# Fitting a minibinder to an ASCH domain-containing protein

A tyrosine on a helix offers its broad aromatic ring at this site on an ASCH domain-containing protein from Pseudomonadota. Nearby, a strand presents backbone groups for hydrogen bonding.

Target sequence: MKKLHLVLAGRWYDKIAQGEKTSEYRECKPYWNDRLGRVAYDIGSGARYSVVFHRGYTARTMEFVIDDVFQTTAKNDLNLPRVWEIKLGTKIS

Starting minibinder, 65 residues: MTPSEILSKAKSNFGIEAELEFIRKKKGPKGTEYLFRDTDGRELSIKYFPTKDPKREKIIPFWRN

This is the structural model for those sequences.
Amino acid sequence: MKKLHLVLAGRWYDKIAQGEKTSEYRECKPYWNDRLGRVAYDIGSGARYSVVFHRGYTARTMEFVIDDVFQTTAKNDLNLPRVWEIKLGTKIS
Amino acid sequence: MTPSEILSKAKSNFGIEAELEFIRKKKGPKGTEYLFRDTDGRELSIKYFPTKDPKREKIIPFWRN
């Protein structure tokens, strides 16, 4: 299973760990277009992906299945008109 | 979607400015692939993956070379 590694500030990390936050968002900028576009392309083509979240500067991690990756115009916690959404599935660890 | 429509959307969503010529379309069980070529011979594959939510956009370009 392919893995995407993301570092989160502790408060966002904790919200995901507690089940309060079920999607992660990123700006539609070249860096994220390249990284998340590849993930979305691979998932759509049948590959399985997980995301490994790192809690800031600590060794703490948790891993979720990625259910989907797409660009969206829906409301988001970045308050932007269009963002990448990483929709989280089952927690692996 | 027509090749022209898919290309316009991909250009807008990903900031692609290359001039591209449509080469072929391949419909598959997981989605539809549209292949384009720019003036330098670079190939852009745009995959359209159907979604249930119209606000979700799964039109994903990938430069093959």
């Amino acid at each position: 299973m392919k893995k995407l590694h993301l570092v989160l500030a502790g408060r966002w990390y904790d919200k995901i760990a507690q089940g309060e936050k079920t999607s992660e968002y990123r700006e539609c900028k070249p860096y994220w277009n390249d990284r998340l576009g590849r993930v979305a392309y691979d998932i759509g083509s049948g590959a399985r992906y997980s995301v490994v979240f790192h809690r800031g500067y600590t060794a703490r991690t948790m891993e979720f299945v990625i259910d989907d990756v797409f660009q969206t115009t829906a409301k988001n916690d970045l308050n932007l008109p269009r963002v990448w959404e990483i929709k989280l599935g089952t927690k692996i660890s | 979607m027509t090749p022209s429509e898919i290309l316009s959307k991909a250009k807008s969503n990903f900031g692609i400015e290359a001039e591209l010529e449509f080469i072929r379309k391949k419909k598959g069980p997981k989605g539809t692939e549209y292949l384009f070529r720019d003036t330098d011979g670079r190939e852009l594959s745009i995959k359209y993956f159907p979604t249930k939510d119209p606000k979700r956009e799964k039109i994903i370009p990938f430069w093959r070379n």

All structures and binding outcomes here are computed predictions, and none comes from an assay.

## Trial 1

Problem: Binder Lys47 rests against target Tyr41, and binder Glu57 pairs backbones with target Gln71. What do Lys47Arg and Glu57Asp do together?

Solution: The design ranks far worse than the start. It has no reliably modelled placement, so contacts cannot explain the result. Preserving both charges is evidently not enough.

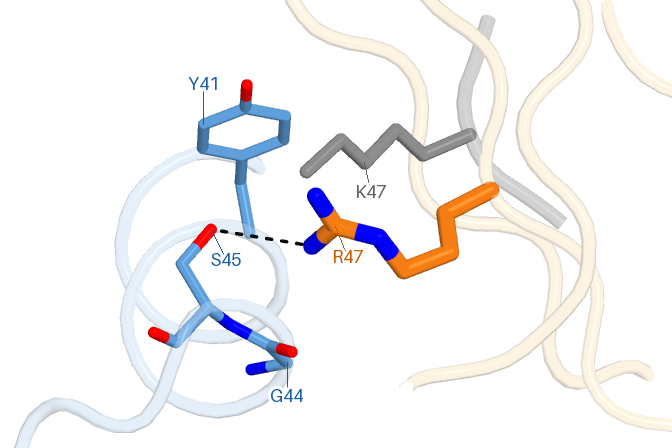
Lys47Arg beside target Tyr41, Gly44 and Ser45, with the old side chain gray, the new one orange and target residues blue. Each close-up shows one of several predicted models, with close polar atoms joined by dashes; the text counts only contacts that most of the models share.

## Trial 2

Problem: Lys47Gln alters the same neighbor of target Tyr41, while Arg56Lys replaces a loop residue touching target Phe70, near Lys87. How does the pair fare?

Solution: It is predicted to be very harmful. The binder's position becomes uncertain, and neither change can be singled out.

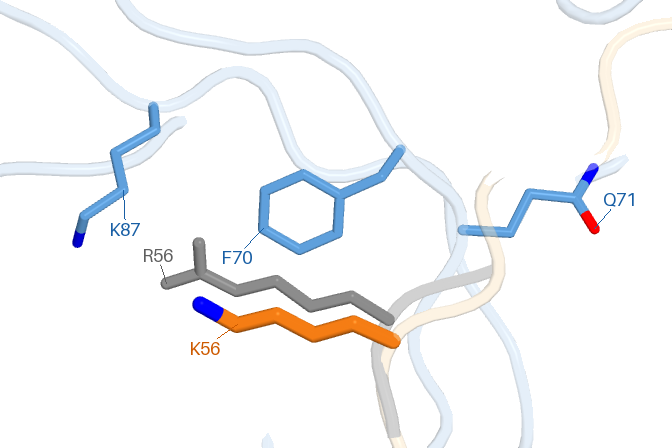
Arg56Lys near target Phe70, Gln71 and Lys87.

## Trial 3

Problem: Glu57Asp now comes alone, shortening the residue whose backbone pairs with target Gln71. Does one methylene group matter?

Solution: This design ranks far worse. Asp57 keeps the pairing, packs against Gln71 and forms a salt bridge with target Arg82. Elsewhere, binder Glu33 gains a hydrogen bond to target Tyr41, but some packing against target Tyr41, Ser45 and Asp68 disappears. The shorter side chain may shift the binder, though these mixed contacts give no clear explanation.

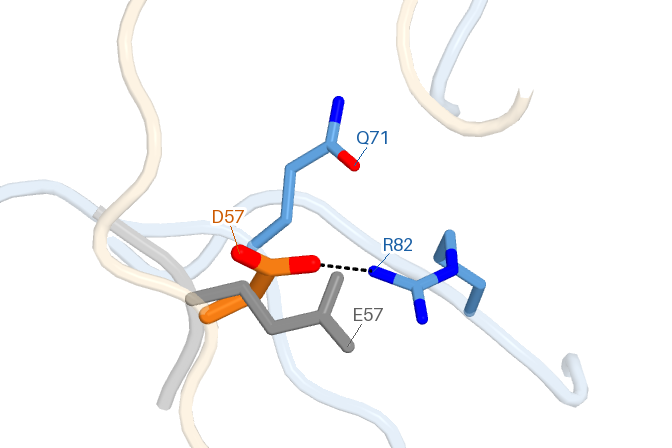
Glu57Asp with target Gln71 and Arg82.

## Trial 4

Problem: Binder Arg56 touches target Phe70, and binder Ile60 covers Gly37, Ala40 and Tyr41 on the target helix. What follows from Arg56Gln with Ile60Asn?

Solution: The changes are predicted to be strongly harmful. Gln56 still meets Phe70 and removes a like charge near target Lys87, while Asn60 loses Gly37. A polar amide probably suits this nonpolar patch poorly, although its effect is not isolated.

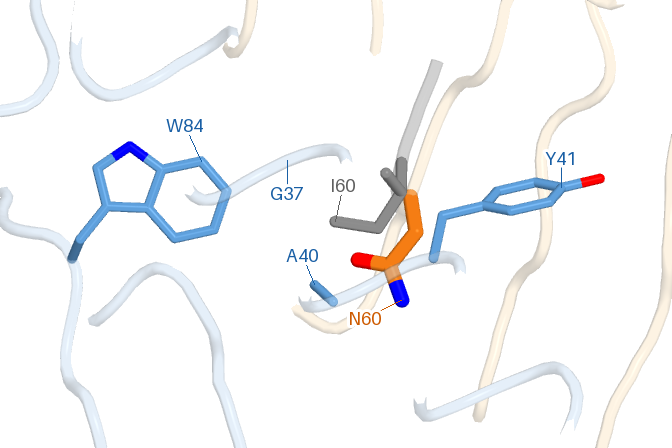
Ile60Asn with target Gly37, Ala40, Tyr41 and Trp84.

## Trial 5

Problem: Binder Lys47 lies against target Tyr41. Binder Lys55 makes backbone hydrogen bonds with target Thr72 and Thr73 and touches Ala74. How do Lys47Val and Lys55Gln compare with the start?

Solution: The design ranks better, and both changes carry forward. Val47 retains Tyr41, and Gln55 adds a hydrogen bond to Thr73. New hydrogen bonds also join binder Asn13 to target Arg82 and binder Ile59 to target Gln71. Valine, branched at its beta carbon, may steady its strand while glutamine refines the loop's fit, but the credit cannot be divided.

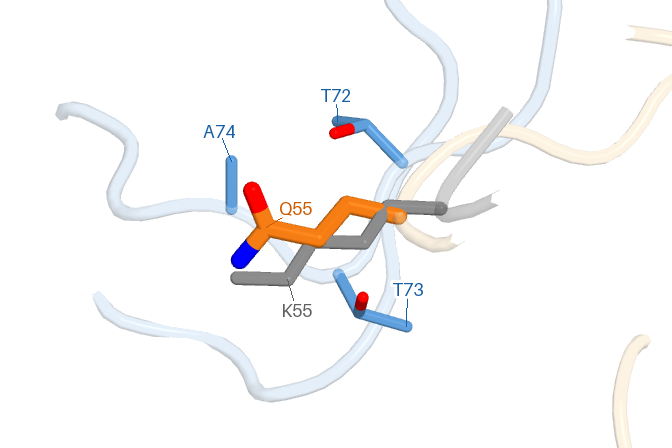
Lys55Gln alongside target Thr72, Thr73 and Ala74.

## Trial 6

Problem: In the best design so far, strand residue Phe62 contacts target Gly37, Arg38 and Tyr41. What is the effect of Phe62Leu?

Solution: The change is predicted to be helpful and is kept. Of those three partners, Leu62 touches only Tyr41, so added contact is not the reason. Perhaps a smaller nonpolar side chain settles more easily against the helix.

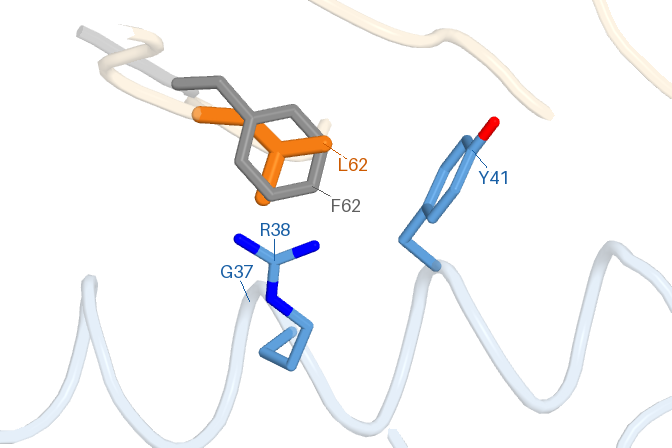
Phe62Leu beside target Gly37, Arg38 and Tyr41.

## Trial 7

Problem: Binder Gln55 lies along target Thr72 to Ala74. Binder Lys58 touches target Ala40 and Phe70 and forms a salt bridge with Asp68. Where does a design with Gln55Asn and Lys58Arg rank?

Solution: It ranks worse than the best design so far. Asn55 retains only the bond to Thr72, and Arg58 keeps Asp68 and Phe70 but leaves Ala40. Both changes preserve chemical character, so length and shape probably matter in this loop.

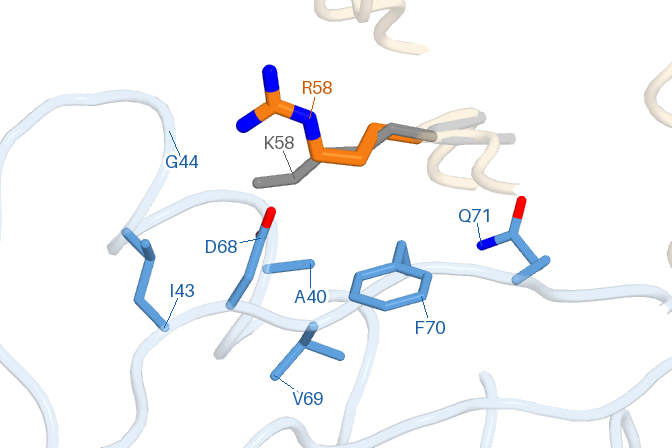
Lys58Arg among target residues including Ala40, Asp68 and Phe70.

## Trial 8

Problem: Gln55Asn again shortens the residue beside target Thr73, and Pro61Tyr replaces a proline that touches target Trp84. What is the outcome?

Solution: The pair is predicted to be very harmful, and no dependable arrangement of the complex emerges. Trading proline's backbone constraint for a bulky ring could disturb the binder's strand, but Asn55 may contribute too.

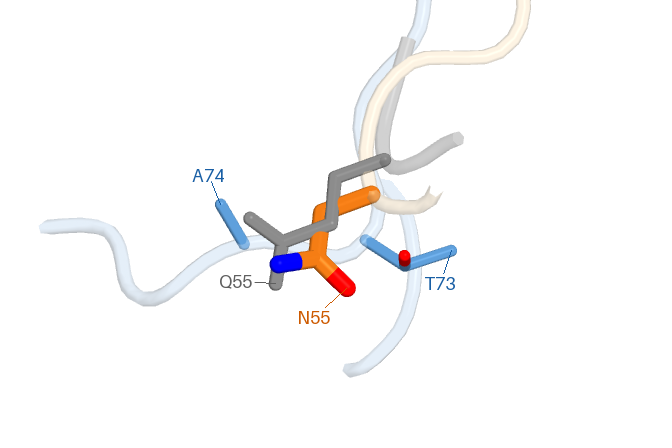
Gln55Asn next to target Thr73 and Ala74.

## Trial 9

Problem: Binder Val47 meets target Tyr41, and binder Arg56 meets target Phe70, close to the positive Lys87. What happens with Val47Leu and Arg56Met?

Solution: The result ranks far worse. Both new residues keep their aromatic partners, and the like-charge pairing is gone. However, binder Phe14, Lys58 and Ile59 lose their respective contacts with target Cys28, Ala40 and Gln71. This suggests a wider shift in fit, which either change could cause.

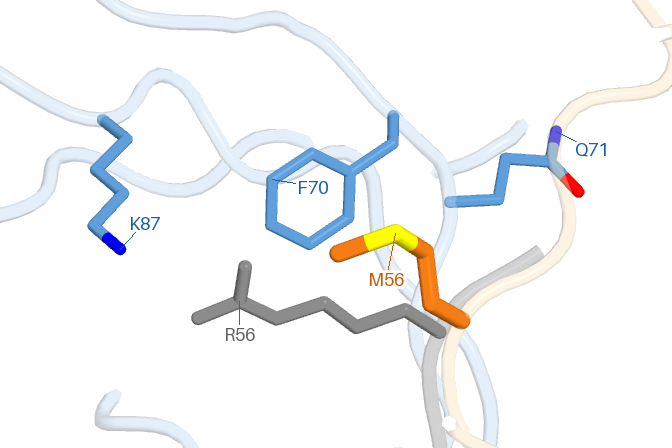
Arg56Met with target Phe70, Gln71 and Lys87.

## Trial 10

Problem: Binder Lys58 pairs its charge with target Asp68 while touching Ala40 and Phe70. Binder Ile59 has a backbone hydrogen bond with target Gln71. How do Lys58Ile and Ile59Met fare?

Solution: Together they are predicted to be highly harmful. The model gives no trustworthy placement to inspect. Isoleucine cannot form the salt bridge, a plausible cost, but methionine's part remains unknown.

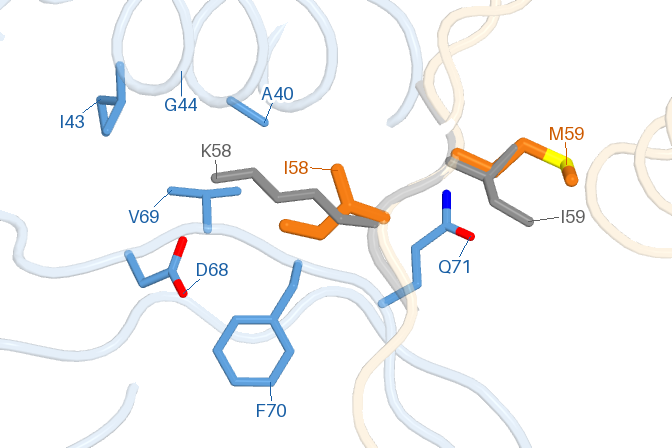
Lys58Ile and Ile59Met near target Ala40, Asp68, Phe70 and Gln71.

## Trial 11

Problem: Binder Gln55 bonds with target Thr72 and Thr73. Binder Glu57 pairs with target Gln71 and, in the best design so far, forms a salt bridge with Arg82. What do Gln55Arg and Glu57Met bring?

Solution: The design ranks far worse. Both backbone pairings survive, but the salt bridge and one bond to Thr73 go, as does binder Asn13's hydrogen bond to Arg82. Removing a negative charge and adding a positive one may be unfavorable near that arginine.

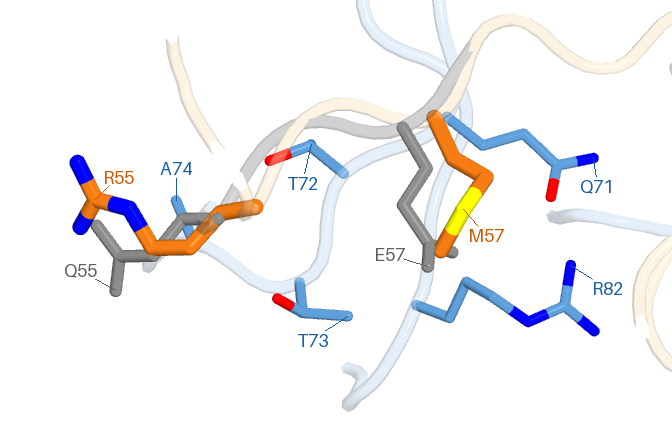
Gln55Arg and Glu57Met with target Gln71 to Ala74 and Arg82.

## Trial 12

Problem: Binder Glu57 and Ile59 both bond with target Gln71, and the glutamate also meets target Arg82. How does Glu57Met perform alongside Ile59Gln?

Solution: This combination is predicted to be very harmful, leaving the binder without a settled position. Both designs containing Met57 fare badly, which hints at a need for glutamate without isolating it.

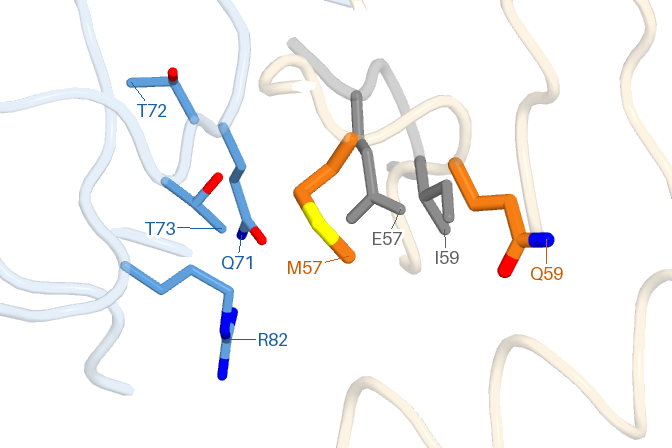
Glu57Met and Ile59Gln beside target Gln71, Thr72, Thr73 and Arg82.

## Trial 13

Problem: Binder Val47 and Ile60 both touch target Tyr41, with Ile60 also covering Gly37 and Ala40. What comes of Val47Thr and Ile60Leu?

Solution: The pair ranks worse. Both residues still reach Tyr41, but Leu60 loses Gly37, and binder Ile59 loses its bond to target Gln71. Sizes hardly differ, so added polarity at position 47 or altered branching at 60 may be responsible.

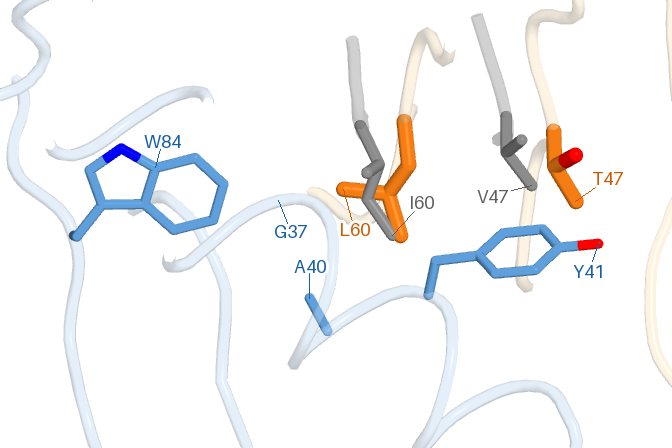
Ile60Leu and Val47Thr with target Gly37, Ala40, Tyr41 and Trp84.

## Trial 14

Problem: Asn13, on the binder's first helix, hydrogen-bonds with target Arg82. Binder loop residue Lys30 only grazes target Gly44 to Gly46. What is expected from Asn13Glu with Lys30Arg?

Solution: These changes are predicted to be strongly harmful. Glutamate could in principle attract Arg82, but the modelled complex is too uncertain to show such a contact or explain the result.

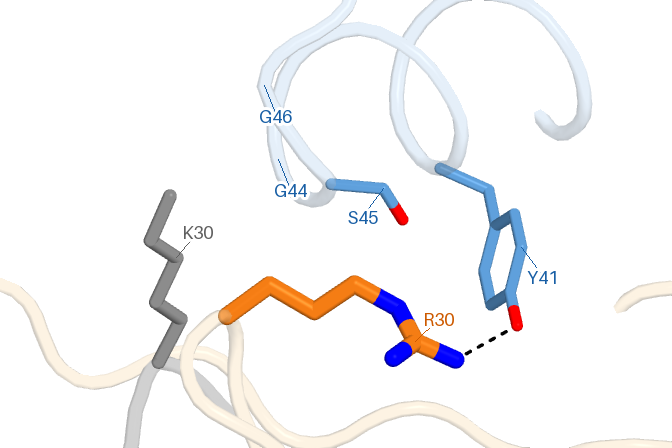
Lys30Arg near target Tyr41, Gly44, Ser45 and Gly46.

## Trial 15

Problem: Neither Leu20, in the binder's first strand, nor Gly31, in one of its loops, consistently touches the target. What do Leu20Phe and Gly31Ser do?

Solution: The design ranks better and becomes the best design so far. Neither new residue makes a lasting target contact, so the interface offers no explanation. Phenylalanine might improve internal packing, or serine might restrain the loop.

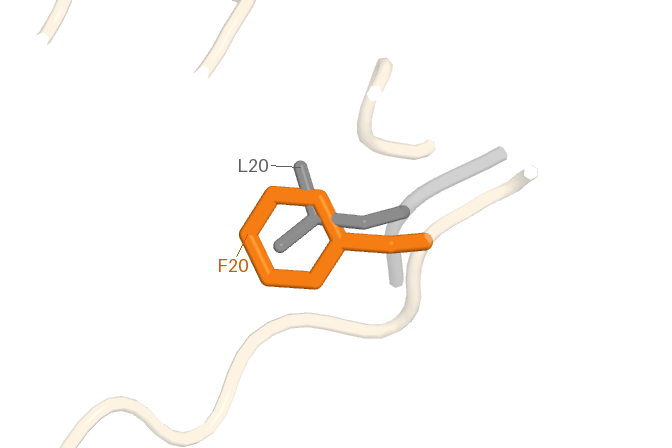
Leu20Phe, with no target residue close enough to draw.

## Trial 16

Problem: Val47Leu, on its own, enlarges a binder side chain lying against target Tyr41. How does it rank?

Solution: It ranks far worse. Leu47 still touches Tyr41, but binder Asn13 stops packing against target Arg82, and binder Phe14 and Ile59 lose target Cys28 and Gln71, respectively. The latter two losses echo Trial 9, suggesting that leucine's extra reach displaces other parts of the interface.

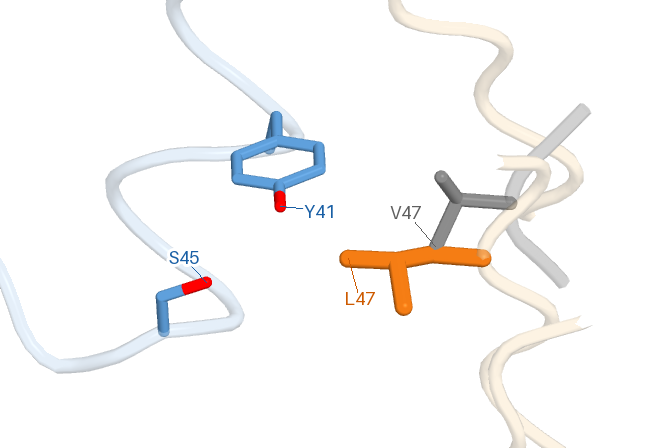
Val47Leu beside target Tyr41 and Ser45.

## What this target wants

The best design overall comes from Trial 15 and carries Leu20Phe, Gly31Ser, Lys47Val, Lys55Gln and Phe62Leu. It ranks far better than the start, and its interface is predicted with confidence.

Final sequence: MTPSEILSKAKSNFGIEAEFEFIRKKKGPKSTEYLFRDTDGRELSIVYFPTKDPQREKIIPLWRN

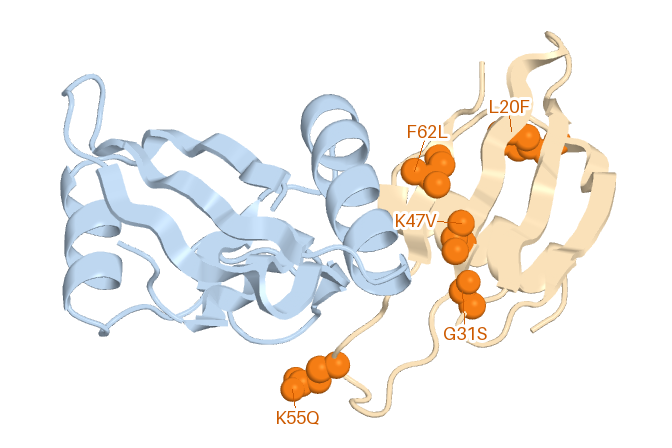
The final complex, with the target pale blue, the binder pale orange and side chains that differ from the start as orange spheres.

Around target Tyr41, the predictions favor closely fitted aliphatic side chains: binder Val47, Ile60 and Leu62. Single changes support valine over leucine at 47 and leucine over phenylalanine at 62. Support for Ile60, which also reaches target Gly37, comes only from paired changes.

Along target Asp68 to Ala74, they favor backbone hydrogen bonds involving binder Gln55, Glu57 and Ile59, together with complementary charges: binder Glu57 facing target Arg82, and binder Lys58 facing target Asp68. Binder Asn13 also bonds with Arg82, and binder Arg56 rests on target Phe70. Binder Phe14 packs against target Cys28, Asn33, Gln71 and Trp84, though no trial varies it. Away from the interface, Phe20 and Ser31 are favored as a pair.

The predictions argue most directly against extra bulk at binder position 47 and a shorter acid at 57. More tentatively, they discourage asparagine at 55 or 60 and removing the charge at 57 or 58. On this surface, even a chemically conservative change can carry a large predicted cost.